How can a small helical protein grip a surface where greasy side chains lie among polar and positively charged ones? It has to cover the former without stranding the latter away from water. That is the problem posed by this site on a bacterial PTS transporter subunit IIB.

Target sequence: MEGIIHIRIDDRLIHGQVATQWTNDLGATRIMAINDEVATNPTLKTVLRMAAPPNVSTSIITRETAVTNIKAGKYTGQKVLVVVKSPFDILYLIDQGLDIKTVNVGNMSARENTEHLRPTISVTPEEKEAFKELLDKGVEITTILVPSAPKSYLKDSLA

Starting binder, a 66-residue miniprotein: SEEAELRRLMAEYGLPPSKFPFALRALREYQELFGRADPHAPIVKLVKALAADASGADAGDDSDRQ

Here is the predicted structure of the unmutated complex.
Amino acid sequence: MEGIIHIRIDDRLIHGQVATQWTNDLGATRIMAINDEVATNPTLKTVLRMAAPPNVSTSIITRETAVTNIKAGKYTGQKVLVVVKSPFDILYLIDQGLDIKTVNVGNMSARENTEHLRPTISVTPEEKEAFKELLDKGVEITTILVPSAPKSYLKDSLA
Amino acid sequence: SEEAELRRLMAEYGLPPSKFPFALRALREYQELFGRADPHAPIVKLVKALAADASGADAGDDSDRQ
């Protein structure tokens, strides 16, 4: 996956100060928000572009478009921060042939039928099983909210 | 008012009045998600994003700025 330098799960996709800190720390030139609902909603796309740091390009695209563009090498020579809302999106990308080795989980808010794994990470039973499947596939899952935070791993929070 | 400011800035950046209903929807959605602590900054961000995109209602994927 040429050009992809970081893959992050964050349920707000592009959100304020956290997005700025990660783009600055990584030296990212592009944020790719992969979400089928947002990518097909012109209002939500505009809102997410407004949330992005200045001088960073945005791609707000469907999962199918992301797979097509990445496989075609469209982002070669770039520094792309990928953001998705859920581990199901990561499983989809892997199933479509993307070689994903590491994912960082930042924020997954408390919602209906969620359990609290870490201060900023709440998951449904289905999301928890999806994370276990990612771990079984050999994906390293970090839980680093901001770049300055100590490195930690989601596997240590799974009972 | 925020609507009057949005119309003024849209005109300043050469955006057509026909885009105002969309721009207002996007402003209100942004405020729902991120709050209203600074009512001016989101209006400026919105108008600049629409002007840079040339077709802010267009569903174009990653063909924004280069």
């Amino acid at each position: 996956m040429e050009g992809i330098i970081h893959i992050r799960i964050d349920d707000r996709l592009i959100h304020g100060q956290v997005a700025t800190q990660w783009t600055n720390d990584l030296g990212a030139t592009r944020i790719m928000a992969i979400n089928d609902e947002v990518a097909t909603n012109p209002t939500l796309k505009t809102v997410l572009r407004m949330a992005a740091p200045p001088n960073v390009s945005t791609s707000i695209i469907t999962r199918e478009t992301a797979v097509t563009n990445i496989k075609a090498g469209k982002y070669t020579g770039q520094k792309v921060l990928v953001v998705v809302k859920s581990p199901f999106d990561i499983l989809y990308l892997i199933d479509q042939g993307l070689d994903i080795k590491t994912v960082n989980v930042g924020n997954m808010s408390a919602r209906e039928n969620t359990e609290h794994l870490r201060p900023t990470i709440s998951v449904t039973p289905e999301e928890k099983e999806a994370f276990k499947e990612l771990l079984d596939k050999g994906v390293e899952i970090t839980t680093i909210l901001v770049p300055s935070a100590p490195k930690s791993y989601l596997k240590d929070s799974l009972a | 008012s925020e609507e009057a400011e949005l119309r003024r800035l849209m005109a300043e950046y050469g955006l057509p009045p026909s885009k105002f209903p969309f721009a207002l929807r996007a402003l209100r959605e942004y405020q729902e998600l991120f709050g209203r602590a600074d009512p001016h900054a989101p209006i400026v961000k919105l108008v600049k994003a629409l002007a840079a995109d040339a077709s802010g209602a267009d569903a174009g994927d990653d063909s924004d700025r280069q």

All structures and binding effects here are a model's presumably reasonable guesses, not measurements. Each candidate is built on, and compared with, the best design so far. Swaps always refer to the binder.

Q: Could D61T give the binder a tighter hold on the target?

A: No, the predicted hold stays similar. In binder helix 4, Asp61 only grazes the target around Lys45, Arg49 and the strand from Thr58 to Ile61. Threonine finds no lasting partner, so the charge seems to add little here. The starting design stays.

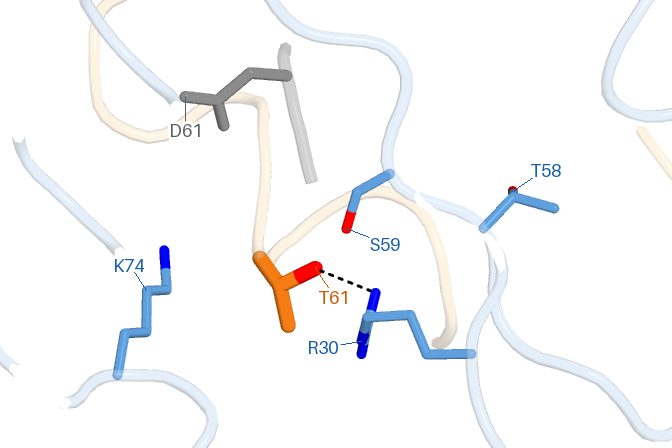
D61T near target Arg30, Thr58, Ser59 and Lys74, with the old side chain gray, the new one orange and target residues blue. Dashes in these pictures mark polar contacts in a single prediction; the text follows the consensus of the predictions, so the two can differ.

Q: Should I expect K45S with L46I to leave binding intact, or change it?

A: Expect a change for the worse. In binder helix 3, Leu46 rests against target Met50 and Lys45 brushes it. The candidate cannot be placed reliably. Shortening one side chain and moving the other's branch point may spoil the fit around the methionine, but the two effects cannot be separated.

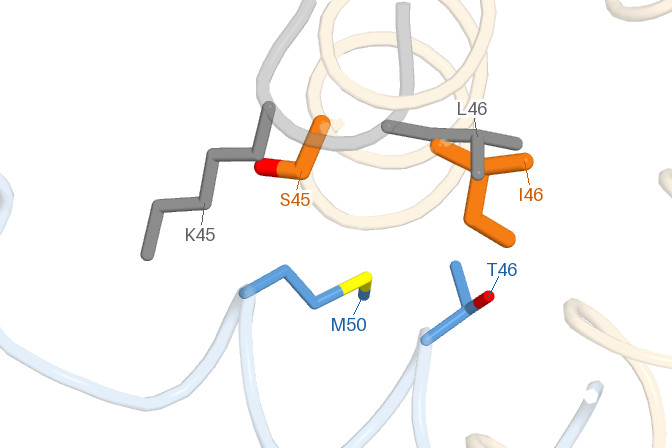
K45S and L46I beside target Thr46 and Met50.

Q: Is F34V harmful or helpful to the complex?

A: Very harmful, by prediction. Phe34, in binder helix 2, lies against target His15 and Ala51, and with valine no dependable arrangement emerges. Valine is also hydrophobic, but probably too short to replace the ring.

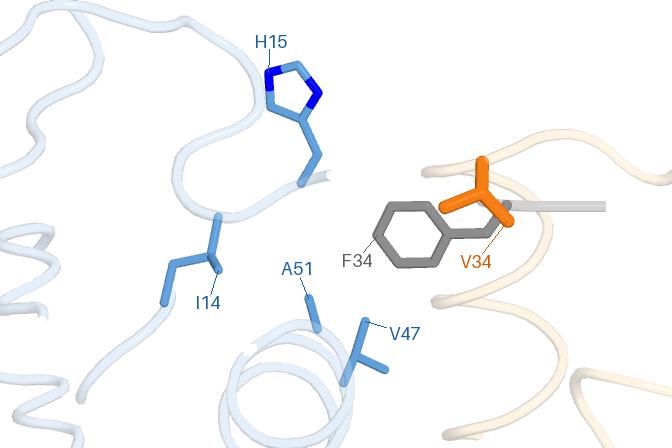
F34V with target Ile14, His15, Val47 and Ala51.

Q: Does D62K with D64S retain, exceed or fall short of the binding of the best design so far?

A: It retains the predicted binding. Binder Asp62 gives up its hydrogen bond and packing with target Tyr75, and binder Asp64 its salt bridge to target Arg30. The binder shifts, leaving the lysine without a steady partner and the serine in glancing contact. These exposed polar links appear dispensable, but the swaps are not kept.

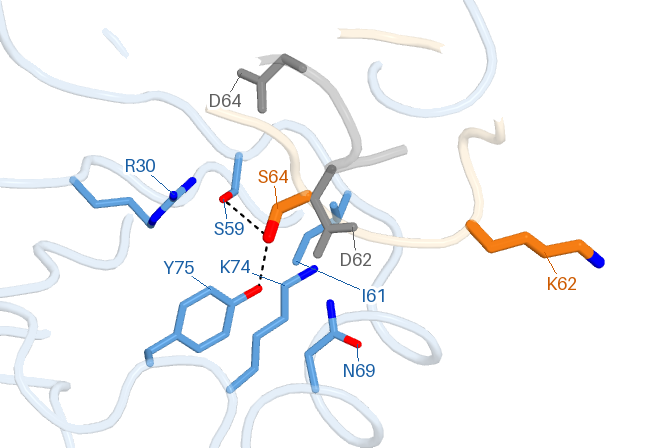
D62K and D64S near target Arg30, Ser59, Lys74 and Tyr75.

Q: Could R25K with D61S tighten the hold?

A: No, the modelled hold is much the same. In helix 2, the new lysine settles against target Thr43, which arginine only skimmed, while the serine makes no stable contact. Binder Arg65 also meets target Arg49, where like charges may offset the added packing. Neither swap carries forward.

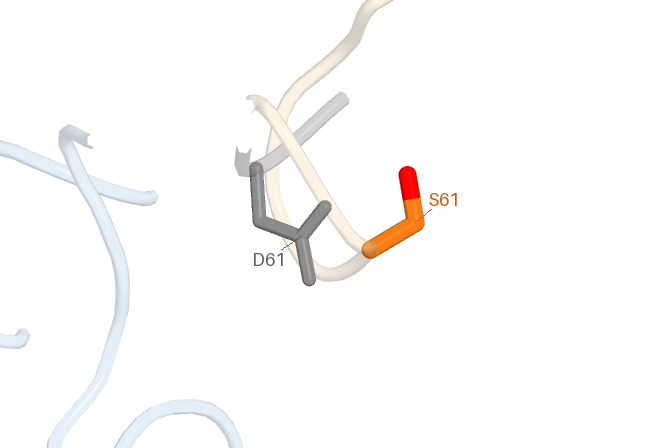
D61S, with no target residue close enough to be drawn.

Q: Would A26G with D64H leave binding intact, or change it?

A: Predicted binding changes greatly for the worse. Binder Ala26 sits against target Thr46, and binder Asp64 pairs with target Arg30; after the swaps, the binder's placement is uncertain. Since losing Asp64 was tolerated earlier, suspicion falls on glycine, which removes a methyl group and tends to loosen helices. Histidine may also contribute.

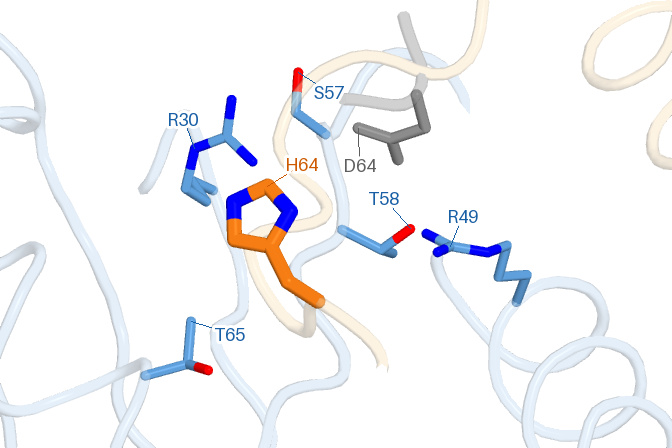
D64H, overlaid on the earlier pose, near target Arg30, Arg49, Ser57, Thr58 and Thr65.

Q: Does Y30M harm or help the complex?

A: It harms the modelled complex severely. Tyr30, in binder helix 2, covers target Val47 and Met50, and methionine yields no trustworthy pose. A flexible chain is probably a poor substitute for a broad, rigid ring on this patch.

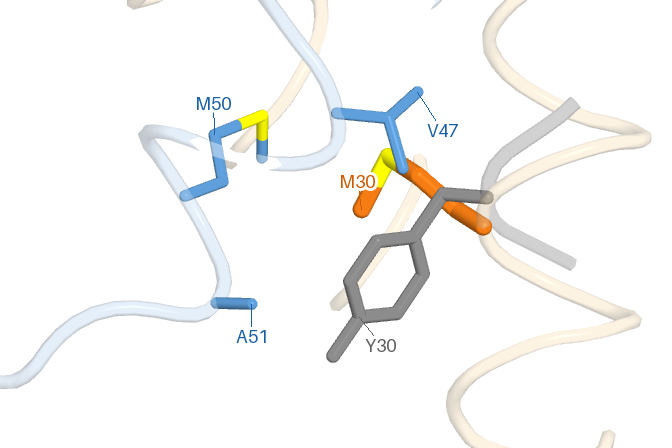
Y30M with target Val47, Met50 and Ala51.

Q: Does D58F match, exceed or fall short of the best design so far?

A: It exceeds it in predicted binding. Asp58, in binder helix 4, has no lasting partner, whereas phenylalanine lies against target Arg49. Binder Lys45 also closes onto target Met50. Arginine's carbon chain and flat charged group can both suit an aromatic ring, which may explain the gain. D58F is kept.

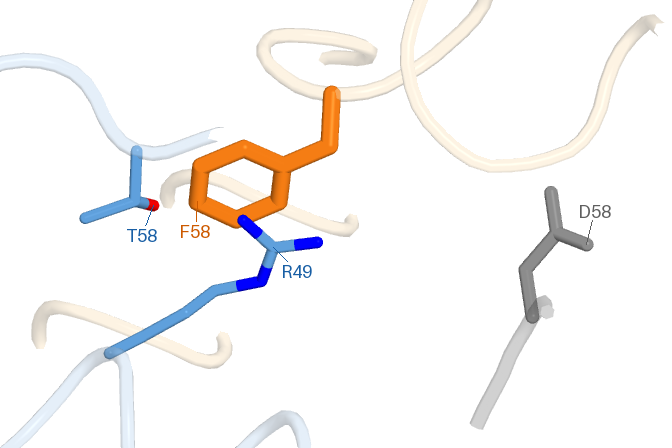
D58F beside target Arg49 and Thr58.

Q: Could K45R give a tighter hold?

A: No, the computed hold stays similar. Arginine preserves the packing against target Met50 and adds a hydrogen bond to its backbone, while binder Tyr30 reaches target Ala51. The extra contacts bring no clear benefit, so lysine stays.

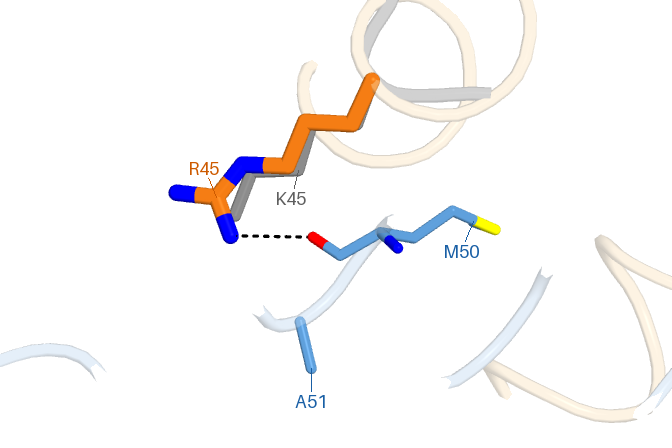
K45R beside target Met50 and Ala51.

Q: Should I expect E29V with P42Q to change binding?

A: Yes, for the better, in the prediction. At binder position 29, glutamate lies on target Leu44 and Val47; valine lies on Thr43 and Val47, plausibly suiting this largely nonpolar spot better than a charge. Binder position 42 only grazes target Met50 either way. Binder Asp61 and Asp62 also gain packing on target Lys74 and Ser59, respectively. Neither swap is tested alone, and both carry forward.

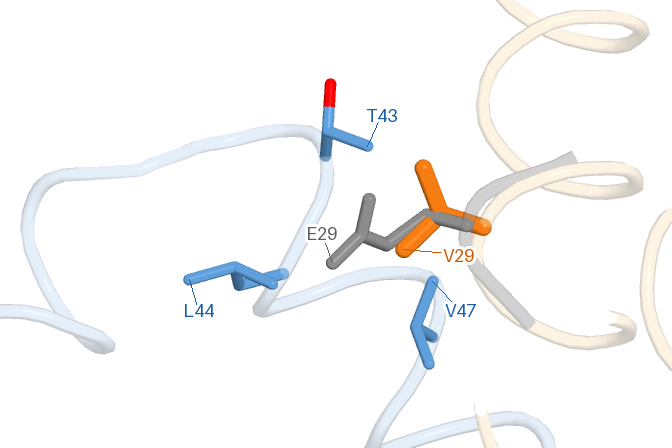
E29V with target Thr43, Leu44 and Val47.

Q: Is F58L with Q66Y harmful or helpful?

A: Harmful, as modelled. Leucine still touches target Arg49, and the binder's last residue has no steady partner before or after. The contacts do not explain the loss, though arginine may prefer a flat ring.

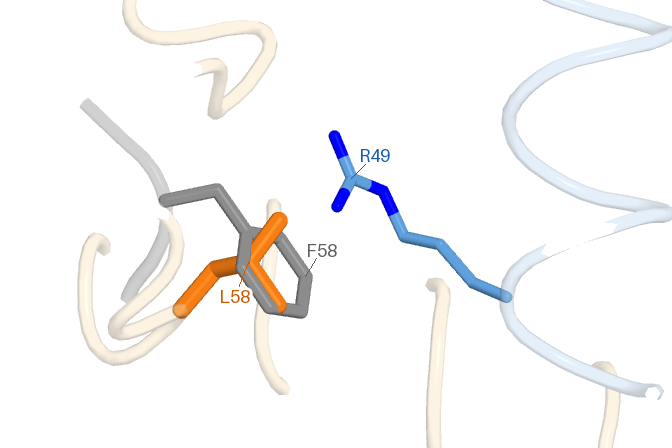
F58L beside target Arg49.

Q: Does L33V with F34H retain, exceed or fall short of the current binding?

A: It falls far short in the prediction. Valine loses leucine's faint contact with target Val47. Histidine merely skims target Arg12 and Ala51, where phenylalanine pressed on His15 and Ala51. The binder shifts, and its helix 4 loses contacts with target Arg49, Ser59 and Lys74. As with F34V, this suggests that binder position 34 needs a large nonpolar group.

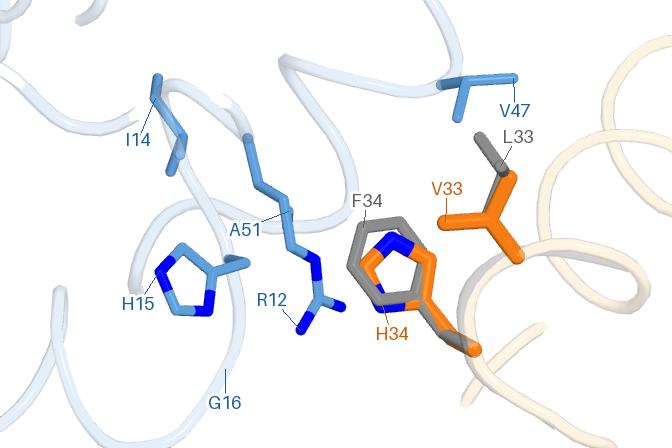
L33V and F34H near target Arg12, His15, Val47 and Ala51.

Q: Could L46I with D61T strengthen the hold?

A: No, the predicted hold is far looser, with no reliable pose. Beforehand, binder Leu46 meets target Met50, and binder Asp61 now hydrogen-bonds to target Asn69 and Tyr75. L46I has appeared in a poorer candidate already, but D61T's earlier neutrality may not apply now that the aspartate has partners.

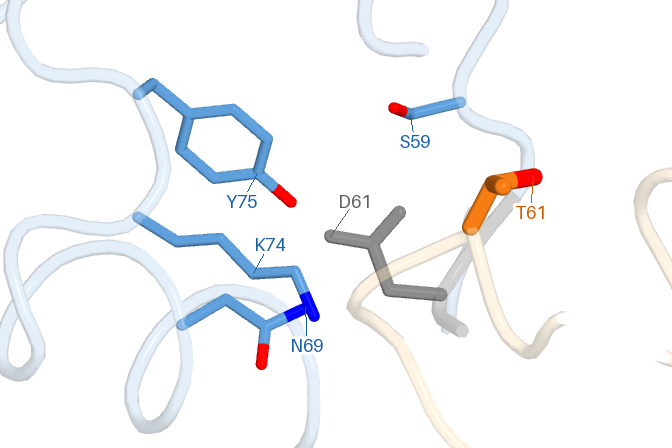
D61T, overlaid on the earlier pose, near target Ser59, Asn69, Lys74 and Tyr75.

Q: Would F22Q with S63Y leave binding intact, or change it?

A: Computed binding becomes much worse. Binder Phe22 spans target Pro42, Thr43 and Thr46, and glutamine holds none of them. The new tyrosine engages target Arg30, Lys74, Tyr75 and Gln78, but the binder moves and its Phe58 leaves target Arg49. New contacts in the tail apparently cannot make up for the lost packing.

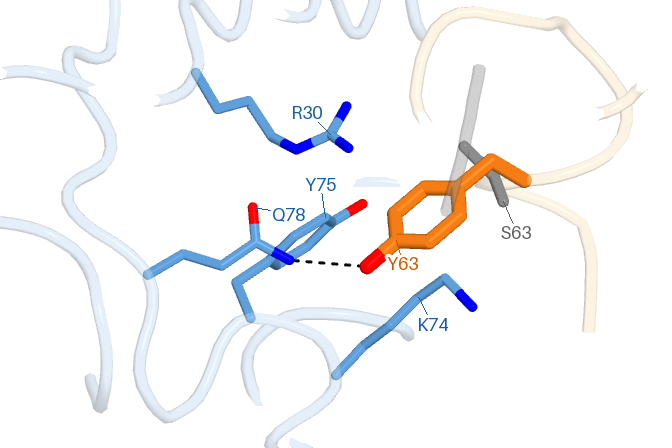
S63Y with target Arg30, Lys74, Tyr75 and Gln78.

Q: Is A49I with G60D harmful or helpful?

A: Very helpful, by prediction. In binder helix 3, alanine hardly reaches target Arg49, while isoleucine presses on both Arg49 and Met50. Nearby, binder Lys45 gains hydrogen bonds to the backbone of target Met50 and Ala52. Binder position 60 keeps its backbone hydrogen bond to target Lys74. Better filling by isoleucine is the likelier cause, though it is not isolated. Both swaps are kept.

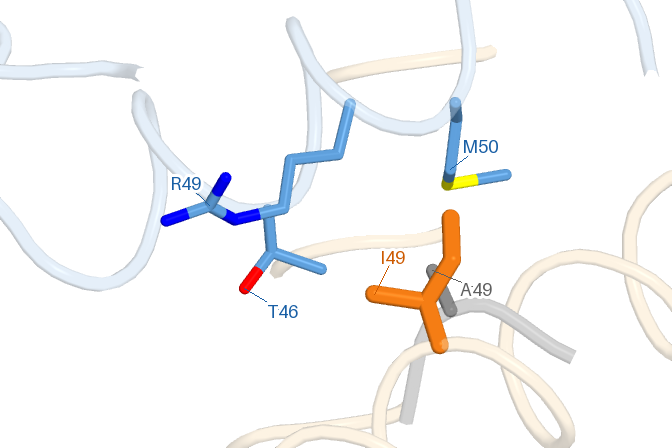
A49I with target Thr46, Arg49 and Met50.

Q: Does F34T with D60Y match, exceed or fall short of the best design so far?

A: It falls short in modelled binding. Threonine loses the ring's contacts with target His15 and Ala51. Tyrosine adds packing on target Arg30, Lys74 and Tyr75 and a hydrogen bond to Gln78, apparently without repaying that loss.

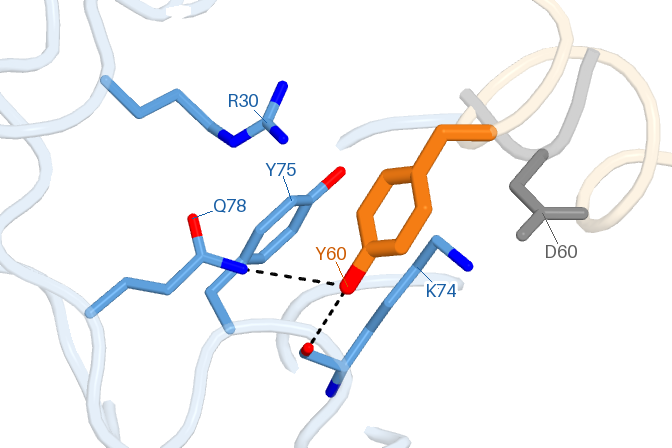
D60Y with target Arg30, Lys74, Tyr75 and Gln78.

Q: Could F22R with F58D give a tighter hold?

A: No, a far looser one is predicted. Arginine keeps contact with target Pro42 but loses Thr43 and Thr46. Aspartate scarcely reaches target Arg49 despite its opposite charge, and binder helix 4 loses polar links to target Lys45, Ser59 and Lys74. This agrees with the earlier gain from D58F.

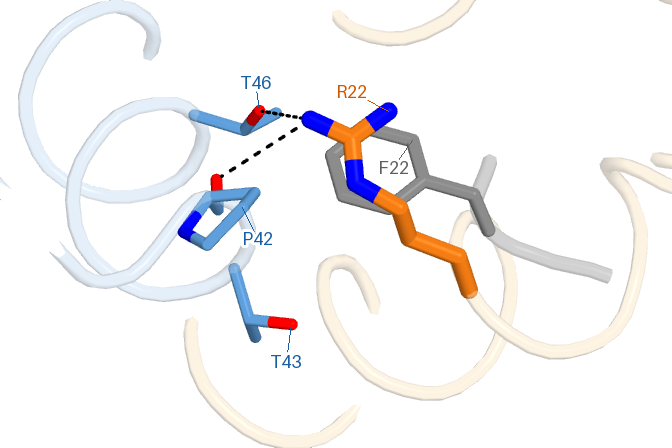
F22R with target Pro42, Thr43 and Thr46.

Q: Should I expect I49T with D60Y to leave binding intact?

A: No, expect it to worsen. Threonine still meets target Arg49 and Met50, but is smaller and more polar, and binder Lys45 loses its bond to the backbone of target Ala52. The tyrosine rests on target Arg49, giving up the backbone bond to Lys74. Either swap could be responsible.

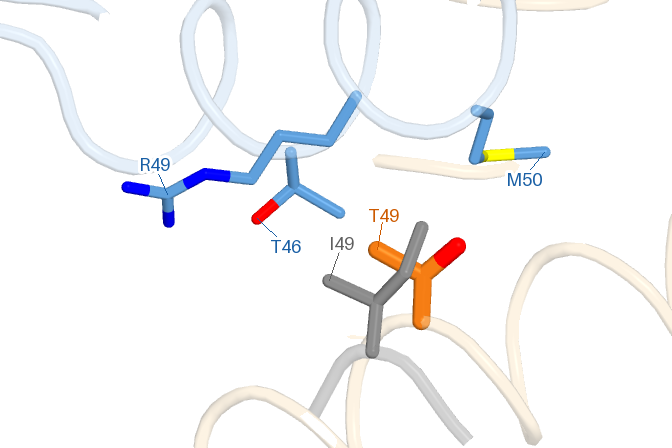
I49T with target Thr46, Arg49 and Met50.

Q: Does Y30E with D61L harm or help the complex?

A: It does great harm in the prediction. Glutamate still touches target Val47 and Met50 but loses Ala51, and binder Phe34 comes off target His15 and Ala51. Leucine replaces the aspartate's salt bridge to target Arg30 and hydrogen bonds to Ser59 and Tyr75 with packing alone. A charge on the greasy patch and the lost polar bonds may both be costly.

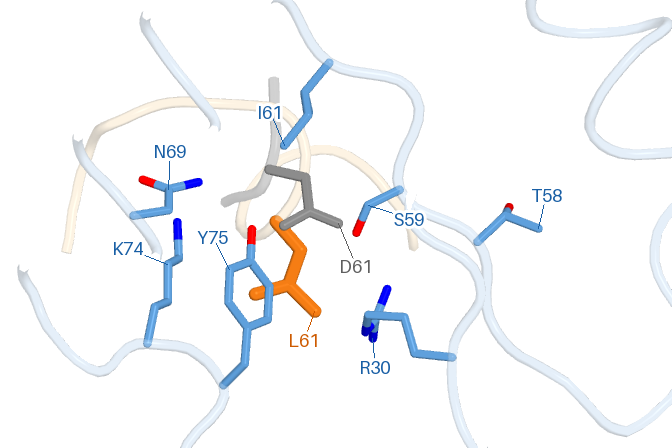
D61L near target Arg30, Ser59, Lys74 and Tyr75.

Q: Which design is best overall?

A: The one carrying E29V, P42Q, A49I, D58F and G60D. It is predicted to bind far better than the start, and its interface is modelled with confidence.

Its sequence: SEEAELRRLMAEYGLPPSKFPFALRALRVYQELFGRADPHAQIVKLVKILAADASGAFADDDSDRQ

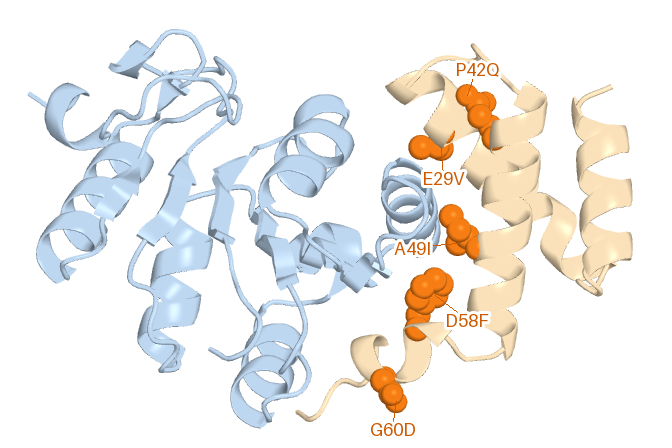
The final complex, with the target pale blue, the binder pale orange and side chains that differ from the start as orange spheres.

Q: What does this target want from a binder?

A: The predictions favor nonpolar cover along the target helix from Pro42 to Ala51. Binder helix 2 supplies rings at Phe22, Tyr30 and Phe34, with the smaller Ala26 and Val29 between them. In helix 3, Leu46 and Ile49 meet target Met50, while binder Lys45 or an arginine there can bond to the target backbone. An aromatic ring at binder position 58 suits target Arg49.

Binder Asp61 and Asp62 complement target Arg30, Lys45 and Arg49, although their partners vary and both are replaceable in the starting design. The predictions argue against small, flexible or polar replacements for the rings and, less certainly, against glycine at binder position 26, isoleucine at 46 and threonine at 49. They favor preserving the hydrophobic center over adding contacts in the tail.